Side chain changes in a minibinder for a bacterial CheY-like receiver

We start with a 79-residue minibinder that lays two helices against its target, a bacterial CheY-like receiver. Every structure and binding outcome here comes from a computational prediction, with nothing measured in the laboratory.

Target: MAKLLLVEDTEEIWDFLSRRLQRRGHEVVLAHDGQEGVSTAREARPEVILLDMNLPVMDGWTAARTLKDDPATRAIPIIALTAHALAGDREKALAAGCDDYHPKPVDFSKLLAQIDAALGTAS

Starting design: SDAEEERFQRDLTALVAPIKAKYIAKLDALTARSLREGLGTPRALRKYLRERNRIGRKQERQVERVLKKGQRAFKKAHQ

This is the structural model for those sequences.
């Protein structure tokens, strides 16, 4: 049970994913672009950020660097959600400072395991 | 239901897989060509990054189109 920030611009996607996460007992805070994601992370202080890399206004790569450069948010684990090429996307997400990555379409059971690992409850 | 959501997730993965494979091959070809030509100057590196981003954006648009279409159909069917 954790407070999650989901940064995703597409209603059909964030509605579907947030409902599944809430059924697992998580509180989900939403942001719909990279700049809103950065601002919301500072205010809501989520325990994990699920960050779509394809975002308007400020893309997810820039948002991830911004979050990791700021002492107020740098400790919050970021799981990158990406539709880019599989092999290069992992390295790119980690280079931006993300703590893990998850390719789209979302595999929900794997994503839950990644959230648990980020919270330090796995293993 | 969880079972319907899992099947939908599998169906989306199957629809997206050939798109990702196509663009992985394109990106691999670009990378191989760029390494042969050299990336030792800022100009060569900027050219490579522009082309890489262009290919990535094309893949992204195709994948996102499939995902949005599928999610809308799933939501309508389960209202």
């Amino acid at each position: 049970m954790a407070k999650l920030l989901l940064v995703e611009d597409t209603e059909e996607i964030w509605d579907f994913l947030s409902r599944r996460l809430q059924r697992r007992g998580h509180e989900v805070v939403l942001a719909h672009d990279g700049q809103e994601g950065v601002s919301t992370a500072r205010e809501a202080r989520p325990e994990v950020i699920l960050l779509d890399m394809n975002l308007p206004v400020m893309d997810g790569w820039t948002a991830a660097r911004t979050l990791k450069d700021d002492p107020a948010t740098r400790a919050i684990p970021i799981i990158a959600l990406t539709a880019h090429a599989l092999a290069g996307d992992r390295e790119k997400a980690l280079a931006a400072g993300c703590d893990d990555y998850h390719p789209k379409p979302v595999d929900f059971s794997k994503l839950l395991a990644q959230i648990d690992a980020a919270l330090g409850t796995a293993s | 239901s969880d079972a319907e959501e899992e099947r939908f997730q599998r169906d989306l993965t199957a629809l997206v897989a050939p798109i990702k494979a196509k663009y992985i091959a394109k990106l691999d070809a670009l990378t191989a060509r760029s390494l042969r030509e050299g990336l030792g100057t800022p100009r060569a590196l900027r050219k490579y990054l522009r082309e890489r981003n262009r290919i990535g954006r094309k893949q992204e648009r195709q994948v996102e189109r499939v995902l949005k279409k599928g999610q809308r159909a799933f939501k309508k069917a389960h209202q």

On the binder's first helix, Asp2, Glu5 and Glu6 face target Arg20 and Arg23, while Leu12 and Val16 rest on target Pro105. The second helix runs from the target loop around His84 to the target helix bearing Glu12 and Phe16. We compare each variant with the reference, meaning the best design so far.

1. We begin with E5D, L12M and Q59N, which together rank lower. In the reference, Glu5 forms salt bridges with target Arg20 and Arg23, Leu12 touches target Pro105, and Gln59 hydrogen-bonds to the backbone of target Ala83. The shortened polar side chains may fall short of their partners, but the variant cannot be placed reliably and no single mutation can be blamed.

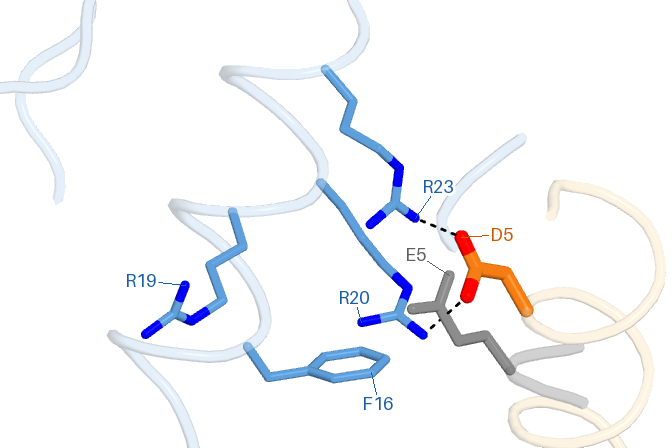
E5D beside target Phe16, Arg19, Arg20 and Arg23, with the old side chain gray, the new one orange and target residues blue. Dashes in these pictures mark polar contacts in a single prediction; some don't hold up in repeat predictions, and the text doesn't count them.

2. The combination F8L, Q59S and E60D is predicted to be harmless, though it earns no place in the reference. Leu8 still covers target Phe16. Ser59 gives up the backbone hydrogen bond, and Asp60 leaves target His84 for Ala83, close to the like charge of target Asp89. A new contact between binder Lys20 and target His84 may offset these losses.

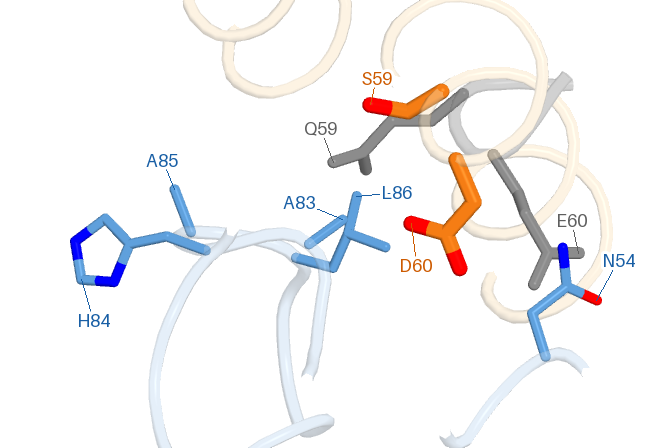
E60D and Q59S with target Asn54, Ala83, His84, Ala85 and Leu86.

3. E60T alone leaves the ranking about level. Threonine keeps glutamate's hydrogen bond to target His84 and leans on target Ala83, suggesting that this position can do without a negative charge. Glu60 stays.

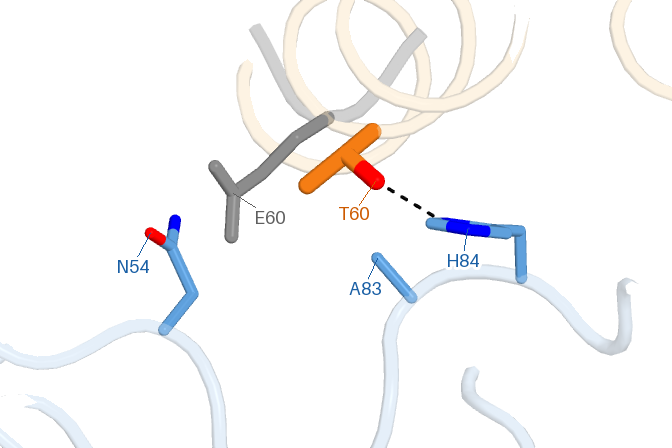
E60T with target Asn54, Ala83 and His84.

4. With K20I, R52W and Q71N, the modelled interaction gets weaker. Lys20 had hydrogen-bonded to the backbone of target Lys104, Gln71 lay against target Glu12 and Phe16, and Arg52 had no consistent partner. An isoleucine side chain cannot make that bond, but with no dependable arrangement for the variant, the cause remains open.

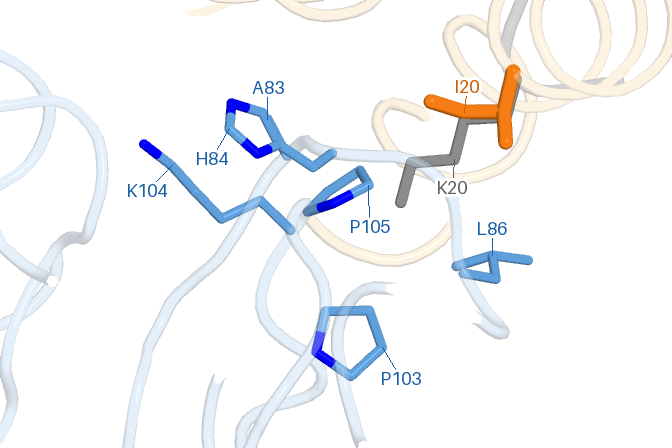
K20I, overlaid on the reference pose, near target His84, Lys104 and Pro105.

5. Q9L is predicted to be harmful. On the first helix, Gln9 hydrogen-bonds to target Arg20 and the backbone of target Phe108. Leucine can supply neither bond, which may be why this variant's placement becomes uncertain.

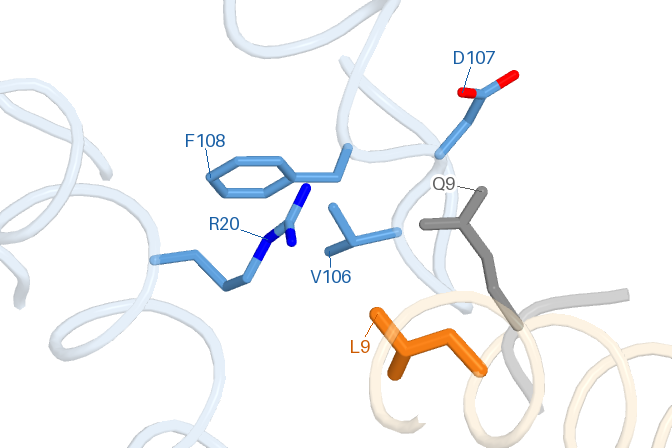
Q9L with target Arg20, Val106, Asp107 and Phe108.

6. K75A, near the end of the second helix, is predicted to boost binding. Lysine's salt bridge to target Glu11 disappears, and alanine sits against target Glu12, while binder Glu64 picks up a contact with target Ala83. Perhaps a small side chain lets the helix settle in a way that outweighs the lost charge pair. This becomes the reference.

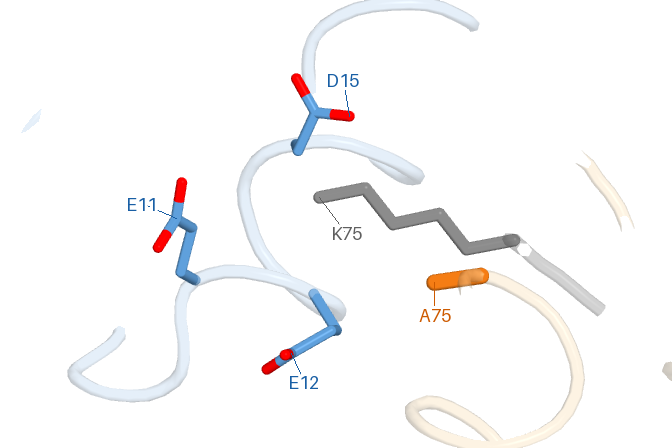
K75A with target Glu11, Glu12 and Asp15.

7. At the same position, A75Y ranks lower. Tyrosine keeps the contact with target Glu12 and also reaches target Asp15, so touching more of the target is no guarantee of improvement. A bulky ring may be a poor fit for this acidic patch.

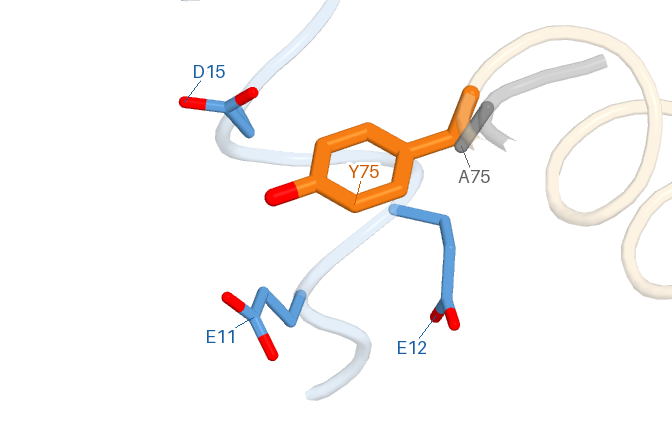
A75Y with target Glu11, Glu12 and Asp15.

8. E6A, T13G and L27Y, all on the first helix, are predicted to diminish binding sharply. Ala6 cannot keep the salt bridge to target Arg20. Thr13 only grazed target Pro105, as Leu27 did target Leu86 and Ala87, but glycine could loosen the helix and tyrosine could crowd the loop. No reliable complex emerges to help separate these possibilities.

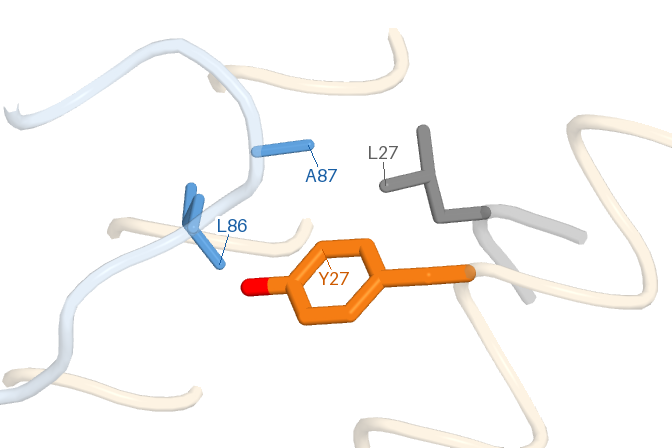
L27Y with target Leu86 and Ala87.

9. With Q71F, the modelled interaction gets stronger. The neighbours of this second-helix position remain target Glu12, Ile13 and Phe16, so the likely difference is the quality of the packing. An aromatic ring should suit the nonpolar isoleucine and phenylalanine better than an amide does. We carry Phe71 forward alongside Ala75.

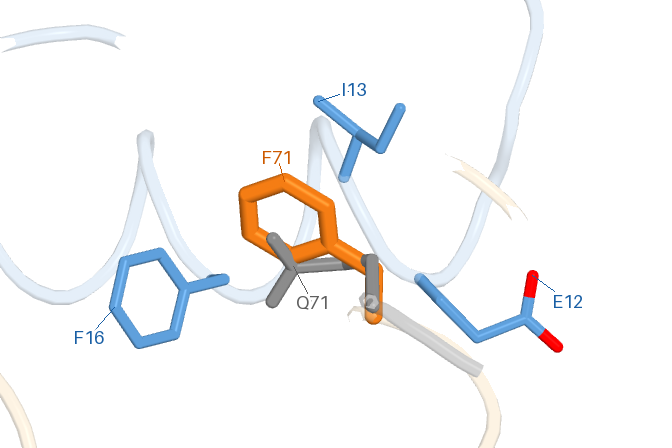
Q71F with target Glu12, Ile13 and Phe16.

10. F71K ranks far lower. The ring that covered target Ile13 and Phe16 is gone, and the binder has no well-defined position. Even with target Glu12 nearby, putting a charge against this hydrophobic surface is probably costly.

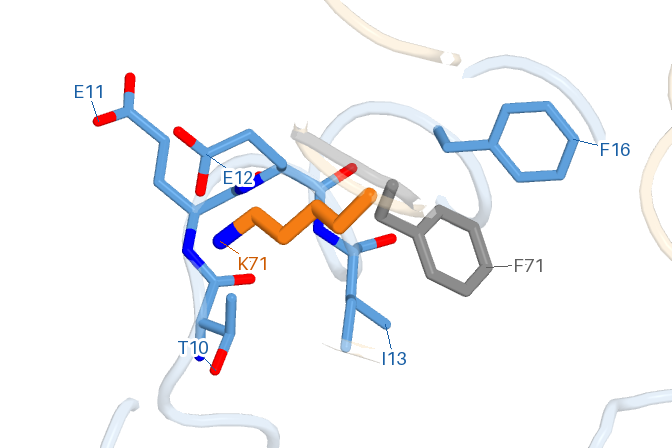
F71K, overlaid on the reference pose, near target Glu12, Ile13 and Phe16.

11. Back at position 75, A75L is predicted to be harmful. Leucine touches target Glu12 just as alanine does, but contacts shift along the helix, and binder Gln59 loses its hydrogen bond to the backbone of target Ala83. Alanine has now outranked lysine, tyrosine and leucine, which points to small size as its advantage.

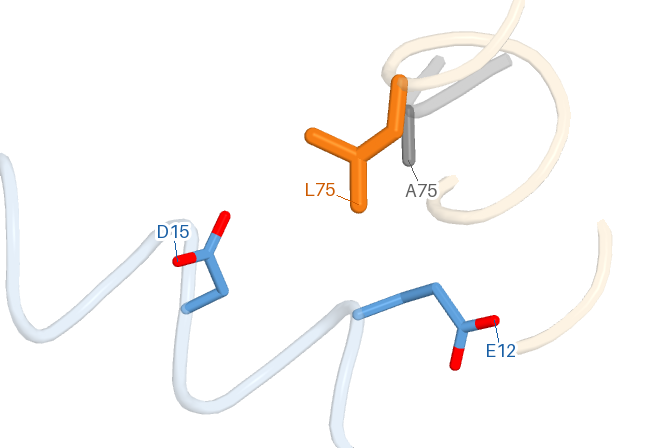
A75L with target Glu12 and Asp15.

12. K20D makes little difference to predicted binding. Lysine touched target Ala85 and bonded to the backbone of target Lys104, whereas aspartate touches and hydrogen-bonds to target His84. One polar contact seems to stand in for another, and the reference keeps Lys20.

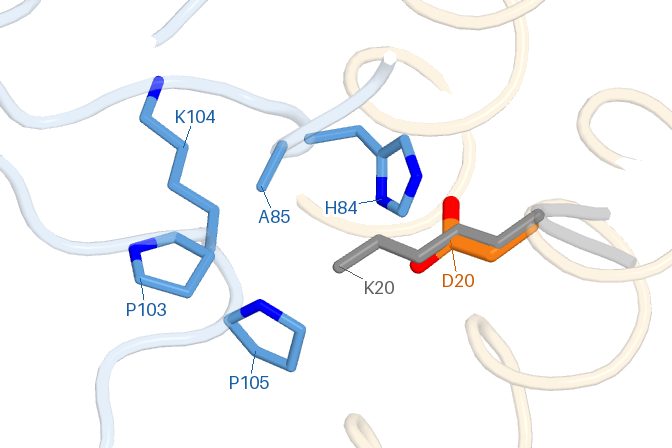
K20D with target His84, Ala85 and Lys104.

13. Together, E6D, L67I and F71Y are predicted to be helpful. Asp6 retains the salt bridge to target Arg20, Ile67 stays on target Lys104 and Pro105, and Tyr71 stays on target Glu12, Ile13 and Phe16. Elsewhere, binder Asp2 gains a salt bridge to target Arg20, and binder Gln9 trades target Val106, Asp107 and Phe108 for Phe16. The gain may reflect an adjusted fit, though we cannot credit any one mutation. All three enter the reference.

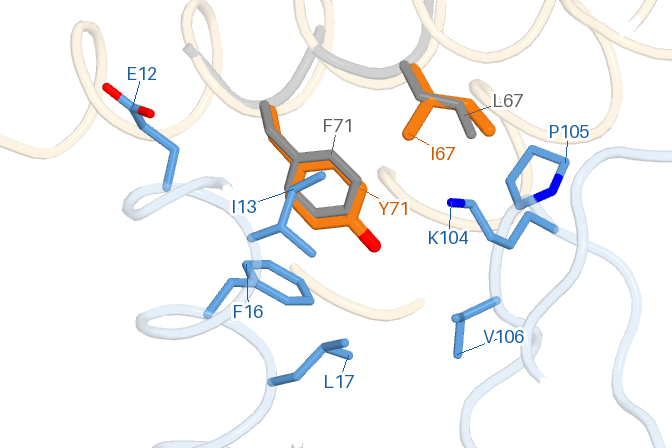
F71Y and L67I with target Glu12, Ile13, Phe16, Lys104 and Pro105.

14. D2E ranks about the same, so Asp2 remains. Aspartate pairs with target Arg20, Arg23 and Arg24, and the longer glutamate keeps Arg20 and Arg24. Negative charge appears to matter more here than exact reach.

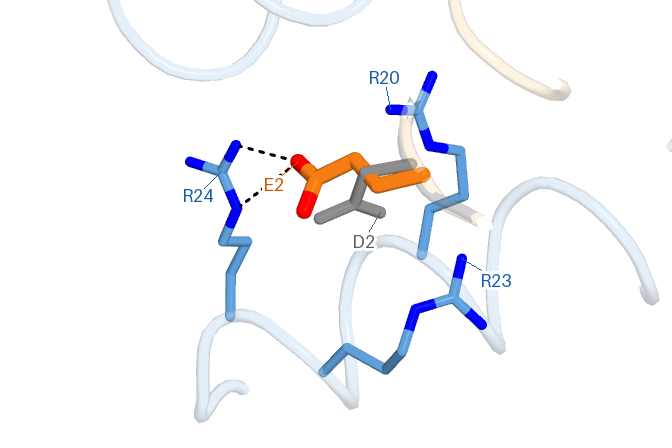
D2E with target Arg20, Arg23 and Arg24.

15. Next come K20Q, L27A and R52Y, a set predicted to be harmless. Gln20 loses the bond to the backbone of target Lys104, and Ala27 still touches target Leu86. Tyr52, where arginine had no regular partner, meets target Leu86 and hydrogen-bonds to the backbone of target Ala87. Gains and losses may cancel, and the reference is unchanged.

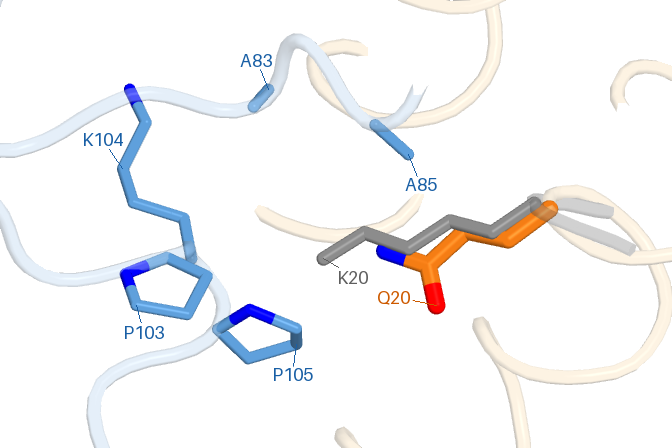
K20Q with target Ala83, Ala85 and Lys104.

16. D2W, D6E and E60S make the modelled interaction weaker. Trp2 lies against target Arg20 without aspartate's salt bridges, and Glu6 only brushes that arginine. Ser60 preserves the hydrogen bond to target His84. Lost charge pairing is the likeliest explanation, although the mutations are not tested separately.

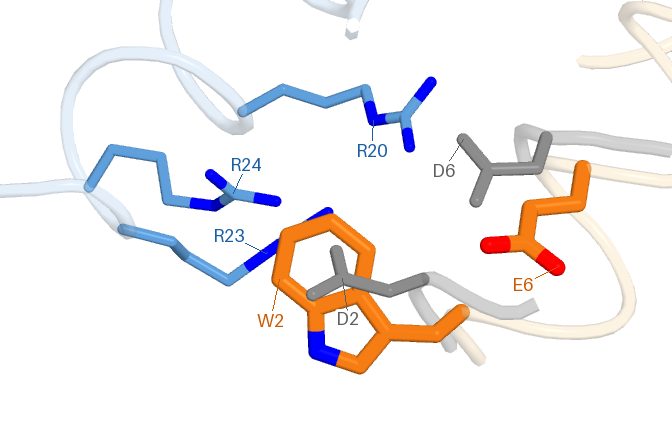
D2W and D6E with target Arg20, Arg23 and Arg24.

17. Q9I ranks level with the reference and is not kept. Isoleucine drops the hydrogen bond to target Arg20 but stays against target Phe16. Why the contrast with Q9L? In this reference Gln9 has already left the backbone of target Phe108, so a nonpolar replacement may have less to lose.

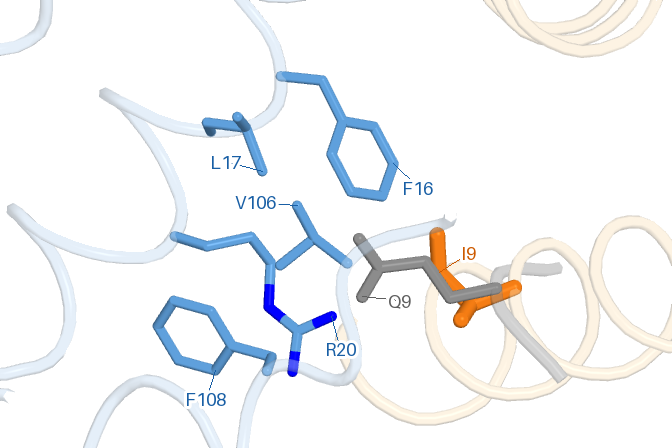
Q9I with target Phe16, Arg20 and Phe108.

18. Q9R is predicted to diminish binding. Arginine contacts target Asp107 in place of Phe16 and Arg20, and binder Asp2 loses its salt bridge to target Arg20. An added positive charge may disturb the pairing around the target's arginines.

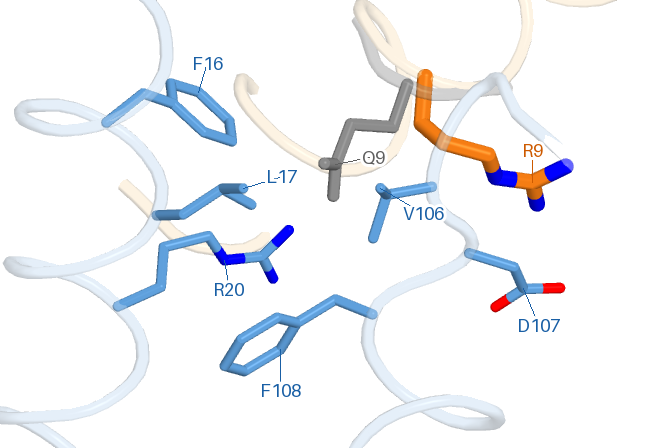
Q9R with target Phe16, Arg20 and Asp107.

The best design overall is variant 13, which differs from the start by E6D, L67I, Q71Y and K75A. It ranks far higher than the starting design, and its interface is predicted with confidence.

Final design: SDAEEDRFQRDLTALVAPIKAKYIAKLDALTARSLREGLGTPRALRKYLRERNRIGRKQERQVERVIKKGYRAFAKAHQ

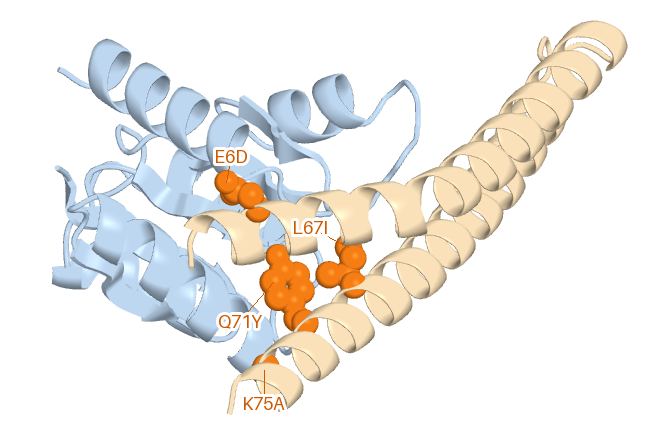
The final complex, with the target pale blue, the binder pale orange and side chains that differ from the start as orange spheres.

So what does this target want? The predictions favor an aromatic ring at binder position 71, against target Ile13 and Phe16, and a small residue at 75, beside target Glu12. They favor acidic side chains at 2, 5 and 6, facing target Arg20, Arg23 and Arg24. The best design also has nonpolar residues at 12, 16 and 67 around target Pro105, and glutamine at 9, where isoleucine does about as well. Binder positions 20 and 60, near the target's His84 loop, tolerate several polar side chains.

The predictions argue against positive charge at binder positions 9 and 71, and against bulk at 75. With less certainty, since those mutations come in groups, they also argue against removing the acids that face the target's arginines.